Researcher: The target is a MOSC domain-containing protein from Cystobacterineae.

Target sequence: MDTPSGTIRALLLAQERGTPMKRVPEAQAVEGRGFVGDRHGKKKPNGKRQLLLLDASSSEALRLSVGELKENVVLSGVPLESLPAGQRLALGGEVVVELTEPCVPCSKLERLRPGLLKESWGQRGQLARVLRGGTVREGDEVRLLDVNPDAPRPIRPKLP

Starting minibinder: SKLVELQEEIFLNQKREAIAYLIQEVLDAGRKIEENNLSEEEIEAILKDLRRERKSTFESMENYYEDFKENVEEILEEEKKEKQ

This is the structural model for those sequences.
Amino acid sequence: MDTPSGTIRALLLAQERGTPMKRVPEAQAVEGRGFVGDRHGKKKPNGKRQLLLLDASSSEALRLSVGELKENVVLSGVPLESLPAGQRLALGGEVVVELTEPCVPCSKLERLRPGLLKESWGQRGQLARVLRGGTVREGDEVRLLDVNPDAPRPIRPKLP
Amino acid sequence: SKLVELQEEIFLNQKREAIAYLIQEVLDAGRKIEENNLSEEEIEAILKDLRRERKSTFESMENYYEDFKENVEEILEEEKKEKQ
């Protein structure tokens, strides 16, 4: 009996603020920064918010297209929203990330559909930092690794 | 605007929770030290954990503020376009 594994369904880059995400067949992850070509990779290194991961089922449930939540990685087959901060994930054969905190929805979601802010609360994705760089590709396996016991507890603001 | 007000409420909630979290962590650590016969190594481990939590929380608060600024700017830009 094998440990459950997931699959990368999409990879996306945020090239410019205010423009649609660019879907790519593969991405280069850099330890401490995120994806090459993603505007977040130019920020201060070793932050908590280098990549945004989203469960494919979340976009479906919210009736949104891939990339509308500005996610870098769409995955399925792992219980992403129930995973704790500190959970490490292998993305393909080279890349390792560590979950840091849930993504908090922005009130701009109300422009897409009234009530979307509340609907997305708790399923808006998980932020992560890159522990080991490399190349990740659509279709790569996602595997759960060990949990960092020293990960800081995430802060979860209440819905306003 | 309604969306800006909601974004302000989200930001204030985030900041409030971060501050409350830090205060609680300090209080919990103080109780552990006072109520137990801890070794120097055990006390240092507690202090190391507090330093890590403080760093992480301050990073989060910096991120909350940057998100707030960016989100409000985008909201206001879109509202301006709608009036033209």

Modeller: All structures and binding effects here are computed predictions, not laboratory measurements.

Researcher: What does N71L do? Asn71, in the binder's second helix, rests against the target's Cys106.

Modeller: The modelled interaction gets far weaker, and no reliable binding arrangement emerges. The site may need a polar side chain, though no contacts are available to show why.

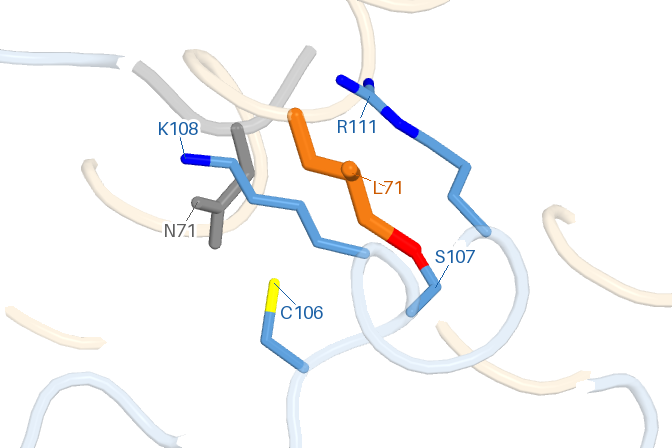
N71L beside target Cys106 and Lys108, with the old side chain gray, the new one orange and target residues blue. Throughout, dashed lines are the polar contacts of just the one model drawn; the text counts only contacts that most of the models share.

Researcher: And Q7F+N13W+E59F? In the first helix, Gln7 hydrogen-bonds to target Ser107 and Asn13 to the Lys158 backbone. In the second, Glu59 bonds to the target's Lys48 backbone.

Modeller: Again the predicted interaction is much weaker, with the binder's placement uncertain. Bulky aromatics probably suit these polar sites poorly, but no single substitution can be blamed.

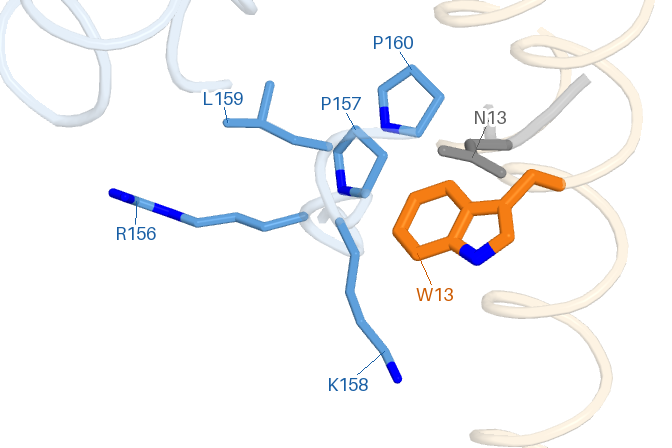
N13W near target Pro157, Lys158 and Leu159.

Researcher: What about E25D+E53D+N63Y? Glu25 grazes target Arg153, Glu53 lies against Pro152, and Asn63 touches Arg49 with a backbone hydrogen bond.

Modeller: The modelled interaction is essentially unchanged. Asp25 forms a salt bridge with Arg153, Asp53 only brushes the target, and Tyr63 leans on Lys48 and Arg49 without that bond. Gains and losses may cancel.

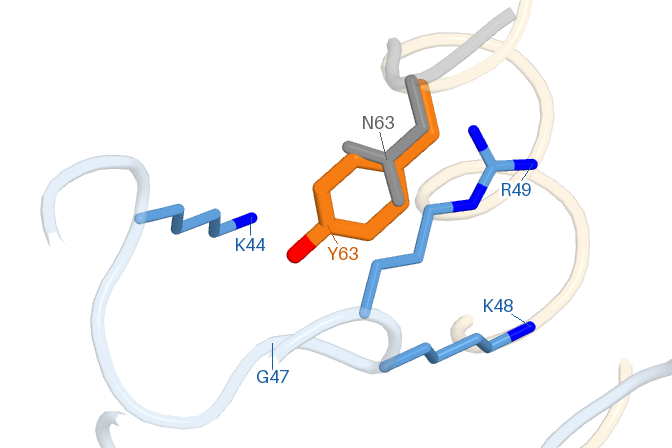
N63Y beside target Lys48 and Arg49.

Researcher: K80E reverses a charge near the second helix's end, where Lys80 has no lasting target contact.

Modeller: Predicted binding holds steady. Glu80 also stays clear of the target.

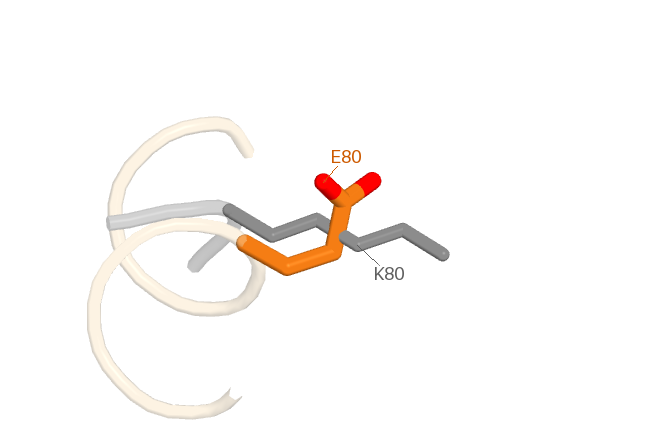
K80E, with no target residue close enough to show.

Researcher: E53Q removes the charge from the binder residue lying against target Pro152.

Modeller: The modelled interaction gets stronger, making this the parent, the design that further substitutions build on. Gln53 touches Pro152 and Arg153 and hydrogen-bonds to the Arg153 backbone, probably helped by an amide that can donate a bond where glutamate cannot. Binder Tyr21 and Asp49 also engage Arg153, and Asn71 bonds to Lys108, though Glu79 loses its salt bridge to Arg111.

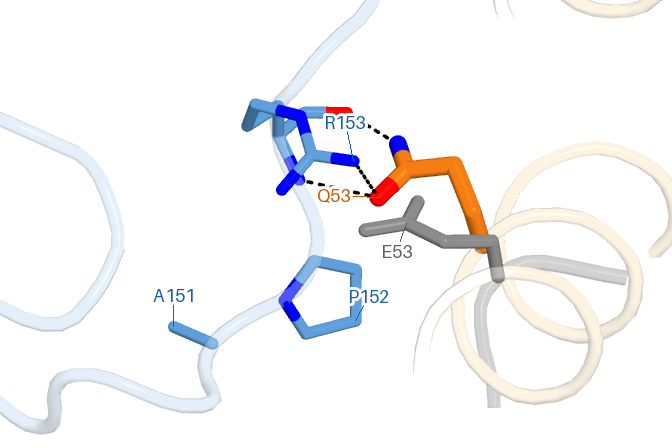
E53Q beside target Pro152 and Arg153.

Researcher: How about K80A, shortening that lysine away from the interface?

Modeller: It makes no real difference to the modelled interaction. Ala80 makes no steady contact either, so the position seems tolerant.

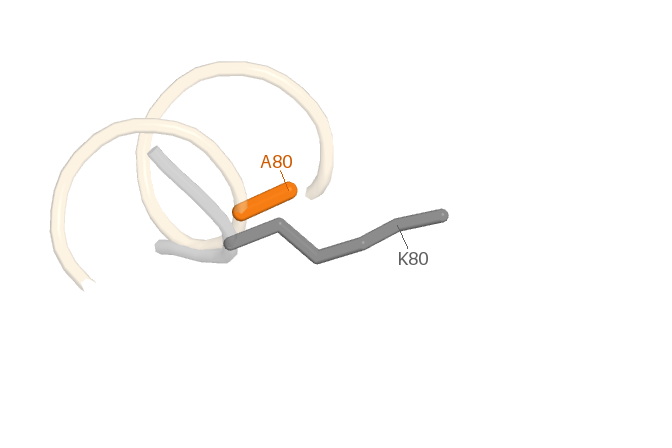
K80A, with no target residue within the close-up's range.

Researcher: Then Q7H? Gln7 hydrogen-bonds to both the side chain and backbone of target Ser107.

Modeller: The predicted interaction weakens. His7 touches Cys106 and keeps the bond to Ser107's side chain, but loses the backbone one. A rigid ring probably cannot match glutamine's reach to both.

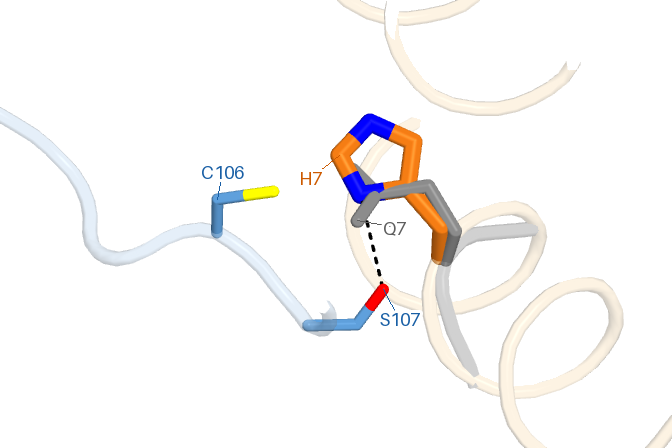
Q7H beside target Cys106 and Ser107.

Researcher: Consider Q7L+A18P+E25D. Gln7 holds target Ser107, Ala18 touches Ile155, and Glu25 now pairs with Arg153.

Modeller: This variant has a weaker modelled interaction. Pro18 and Asp25 keep their partners, but Leu7 leaves the target, binder Leu3 loses its contacts, and Glu9 takes over at Ser107. The first helix appears to shift, perhaps because leucine cannot hydrogen-bond through its side chain or because proline distorts helices.

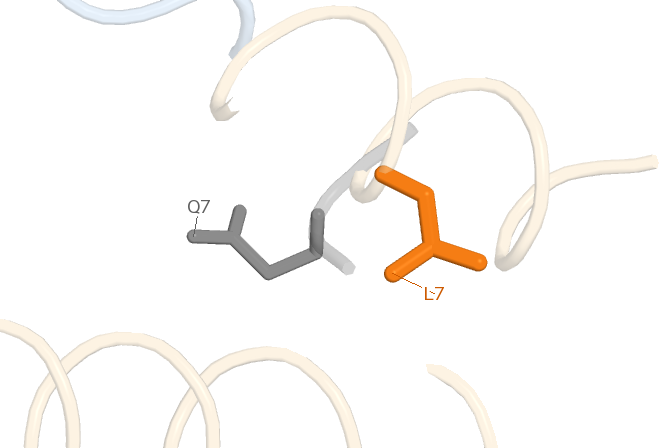
Q7L, with the parent overlaid on the variant's pose and no target residue near enough to show.

Researcher: What happens with S56N+D67N+E74A? Ser56 hydrogen-bonds to target Lys48 and touches Pro152. Asp67 forms a salt bridge with Arg49, as Glu74 does with Arg17 and Lys108.

Modeller: The modelled interaction gets weaker. Asn56 keeps only Pro152, Asn67 hydrogen-bonds to Arg49, and Ala74 merely touches Lys108. Removing acids opposite basic residues plausibly hurts, but so might losing the Lys48 bonds.

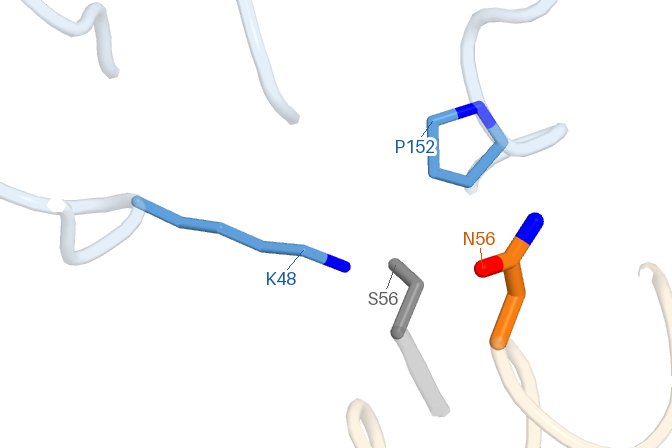
S56N beside target Lys48 and Pro152.

Researcher: And L6R+Q53L+N63D? Leu6 sits against target Ser107 and Leu117, Gln53 bonds to the Arg153 backbone, and Asn63 touches Arg49.

Modeller: Predicted binding weakens. Arg6 adds a bond to the Pro160 backbone, and Asp63 pairs with Lys44 but sits near the like-charged Glu101. Leu53 loses hold of the target. That loss or the repulsion could outweigh the gains.

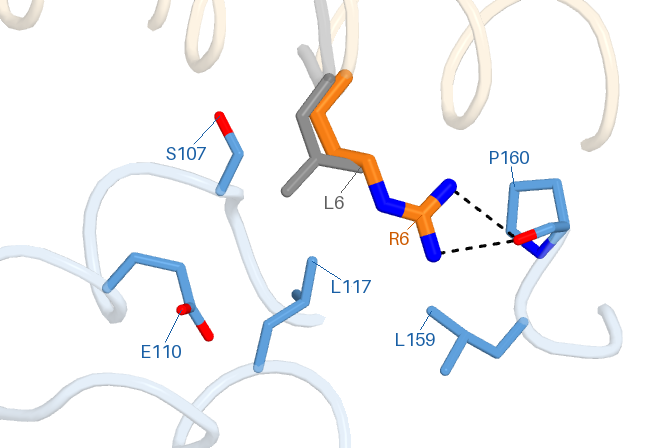
L6R among target Ser107, Leu117 and Pro160.

Researcher: What of E59M alone? Glu59 lies against target Lys48 and hydrogen-bonds to its backbone.

Modeller: A weaker modelled interaction results. Met59 touches Gly47 and Lys48 without that bond, and binder Asn71 loses its bond to Lys108. Nonpolar contact seems a poor substitute for a hydrogen bond on this loop.

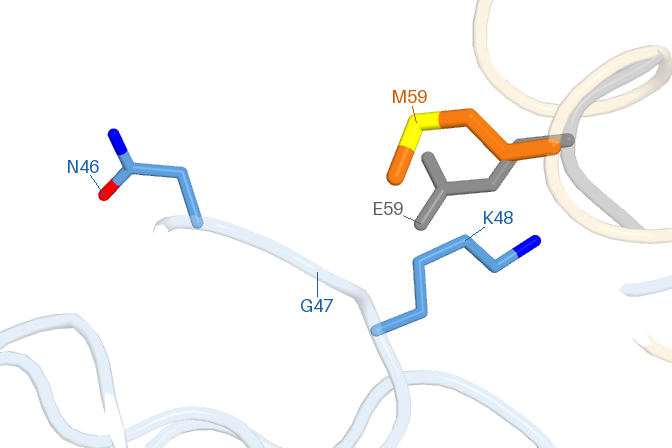
E59M beside target Gly47 and Lys48.

Researcher: Take L3Y+L6N+Y64N. Leu3 touches target Glu110 and Arg111, with a backbone bond to Ser107. Leu6 meets Ser107 and Leu117, while Tyr64 grazes Ile155 and Pro157.

Modeller: In the model, the interaction gets weaker. Tyr3 preserves its contacts and Asn64 bonds to Arg49, but Asn6 only skims Ser107. Lost hydrophobic contact with Leu117 is a plausible cause, although it is not isolated.

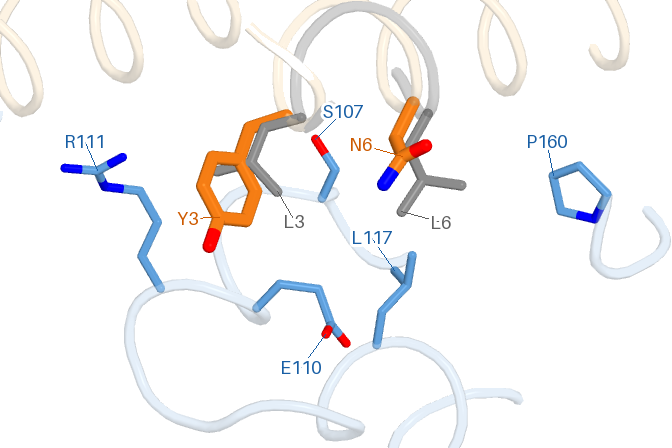
L3Y and L6N near target Ser107, Glu110, Arg111 and Leu117.

Researcher: Q53T keeps a polar residue where Gln53 meets target Pro152 and Arg153. Does it serve?

Modeller: The predicted interaction is weaker. Thr53 makes no lasting contact, and binder Tyr21 and Asp49 lose their bonds to Arg153. Threonine is probably too short, so reach matters alongside polarity.

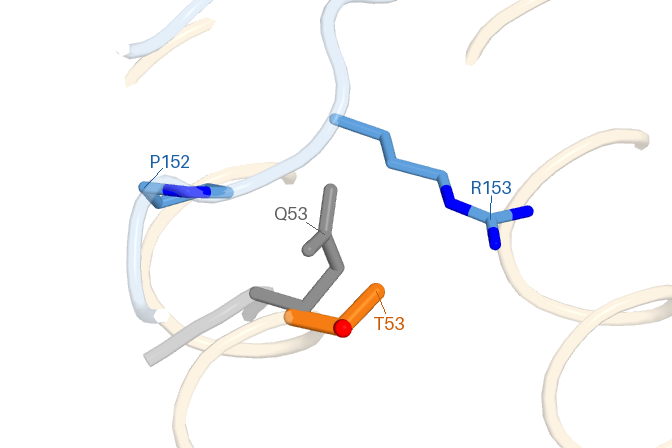
Q53T near target Pro152 and Arg153.

Researcher: What about A18G+Y21L+K32A in the first helix? Ala18 touches target Ile155, Tyr21 hydrogen-bonds to Arg153, and Lys32 has no steady partner.

Modeller: The modelled interaction gets much stronger, and this becomes the parent. Leu21 nestles against Arg153 and Ile155, Gly18 hardly meets Ile155, and Ala32 stays off the interface. Binder Leu6, Asn13 and Gln14 gain contact with Pro160, Lys158 and Val104 respectively, while Asp49 loses its salt bridge. Smaller side chains may let the helix settle closer, but the credit cannot be divided.

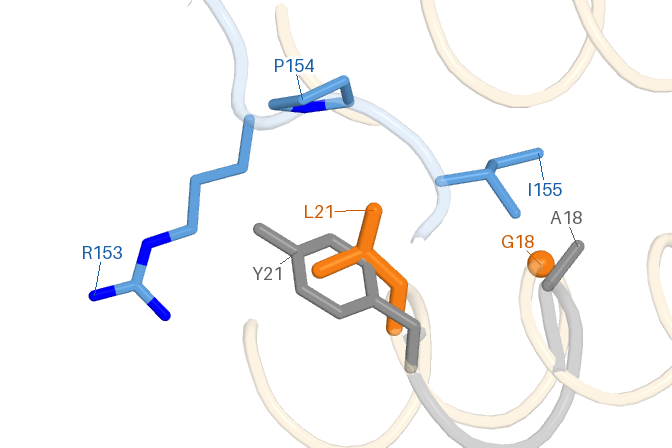
Y21L and A18G beside target Arg153, Pro154 and Ile155.

Researcher: And N13S+V26A+D28E? Asn13 touches target Lys158 and bonds to its backbone. Val26 and Asp28 have no regular target contact.

Modeller: Predicted binding stays about level. Ser13 keeps the backbone bond, Ala26 remains uninvolved, and Glu28 pairs with Arg153. Contacts lost by binder Leu6 and Gln14 may offset that gain.

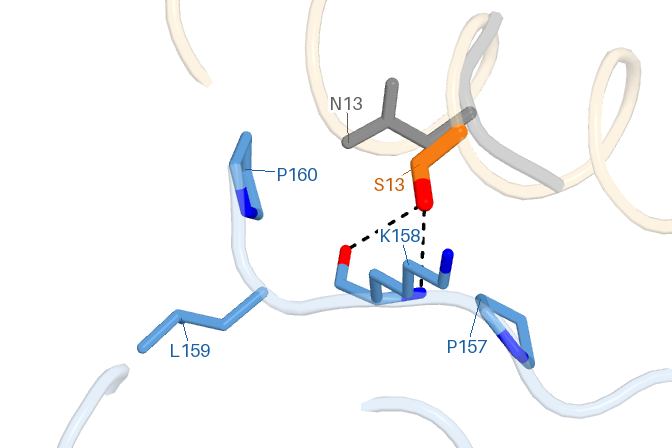
N13S near target Pro157 and Lys158.

Researcher: How does G18A+L21S+Q53L fare? Gly18 grazes target Ile155, Leu21 covers Arg153 and Ile155, and Gln53 holds Pro152 and Arg153.

Modeller: The modelled interaction becomes far weaker. Ala18 touches Ile155 again, but Ser21 and Leu53 both lose the target. Releasing the Arg153 loop from both helices is the likely cause.

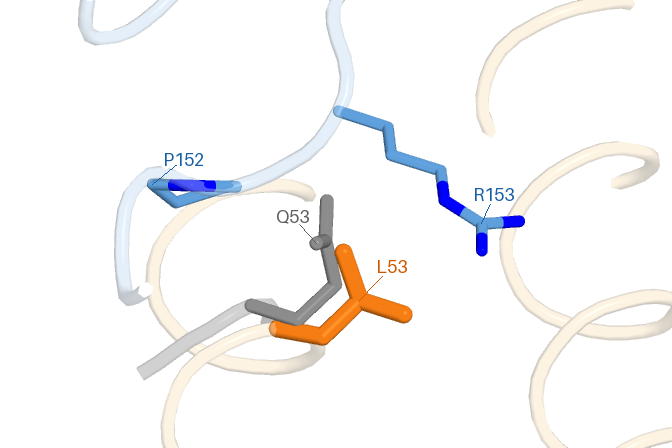
Q53L near target Pro152 and Arg153.

Researcher: Which design comes out best?

Modeller: The one carrying A18G+Y21L+K32A+E53Q, with a confidently predicted interface and a much stronger modelled interaction than the start.

Final sequence: SKLVELQEEIFLNQKREGIALLIQEVLDAGRAIEENNLSEEEIEAILKDLRRQRKSTFESMENYYEDFKENVEEILEEEKKEKQ

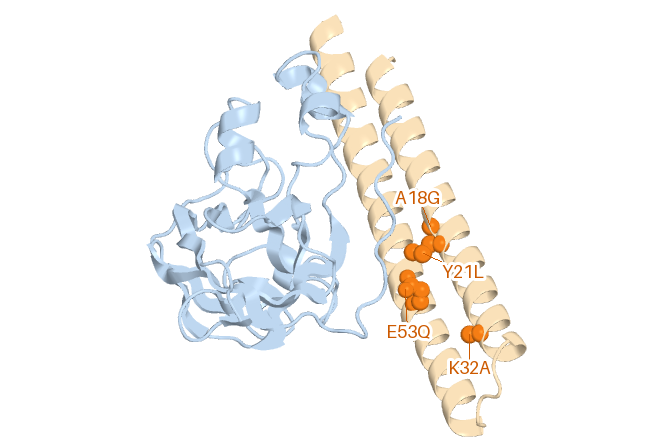
The final complex, with the target pale blue, the binder pale orange and side chains differing from the start as orange spheres.

Researcher: So what does this target want from a binder?

Modeller: The predictions favor gripping the target's Pro152 to Ile155 stretch with both helices, using glutamine at binder position 53 for the backbone bond and leucine at 21 for hydrophobic contact. Leu21's support comes only from combined substitutions, as does Gly18's. They also favor Gln7 at target Ser107, Glu59 at Lys48, and Asn71 beside Cys106 and Lys108.

Less directly, they support Leu6 against target Leu117, Ser56 at Lys48, and the acidic Asp67 and Glu74 facing the target's basic residues. Position 80 appears tolerant. The changes to avoid are shortening Gln53 and replacing the hydrogen-bonding side chains at 7, 53, 59 and 71 with nonpolar or aromatic ones.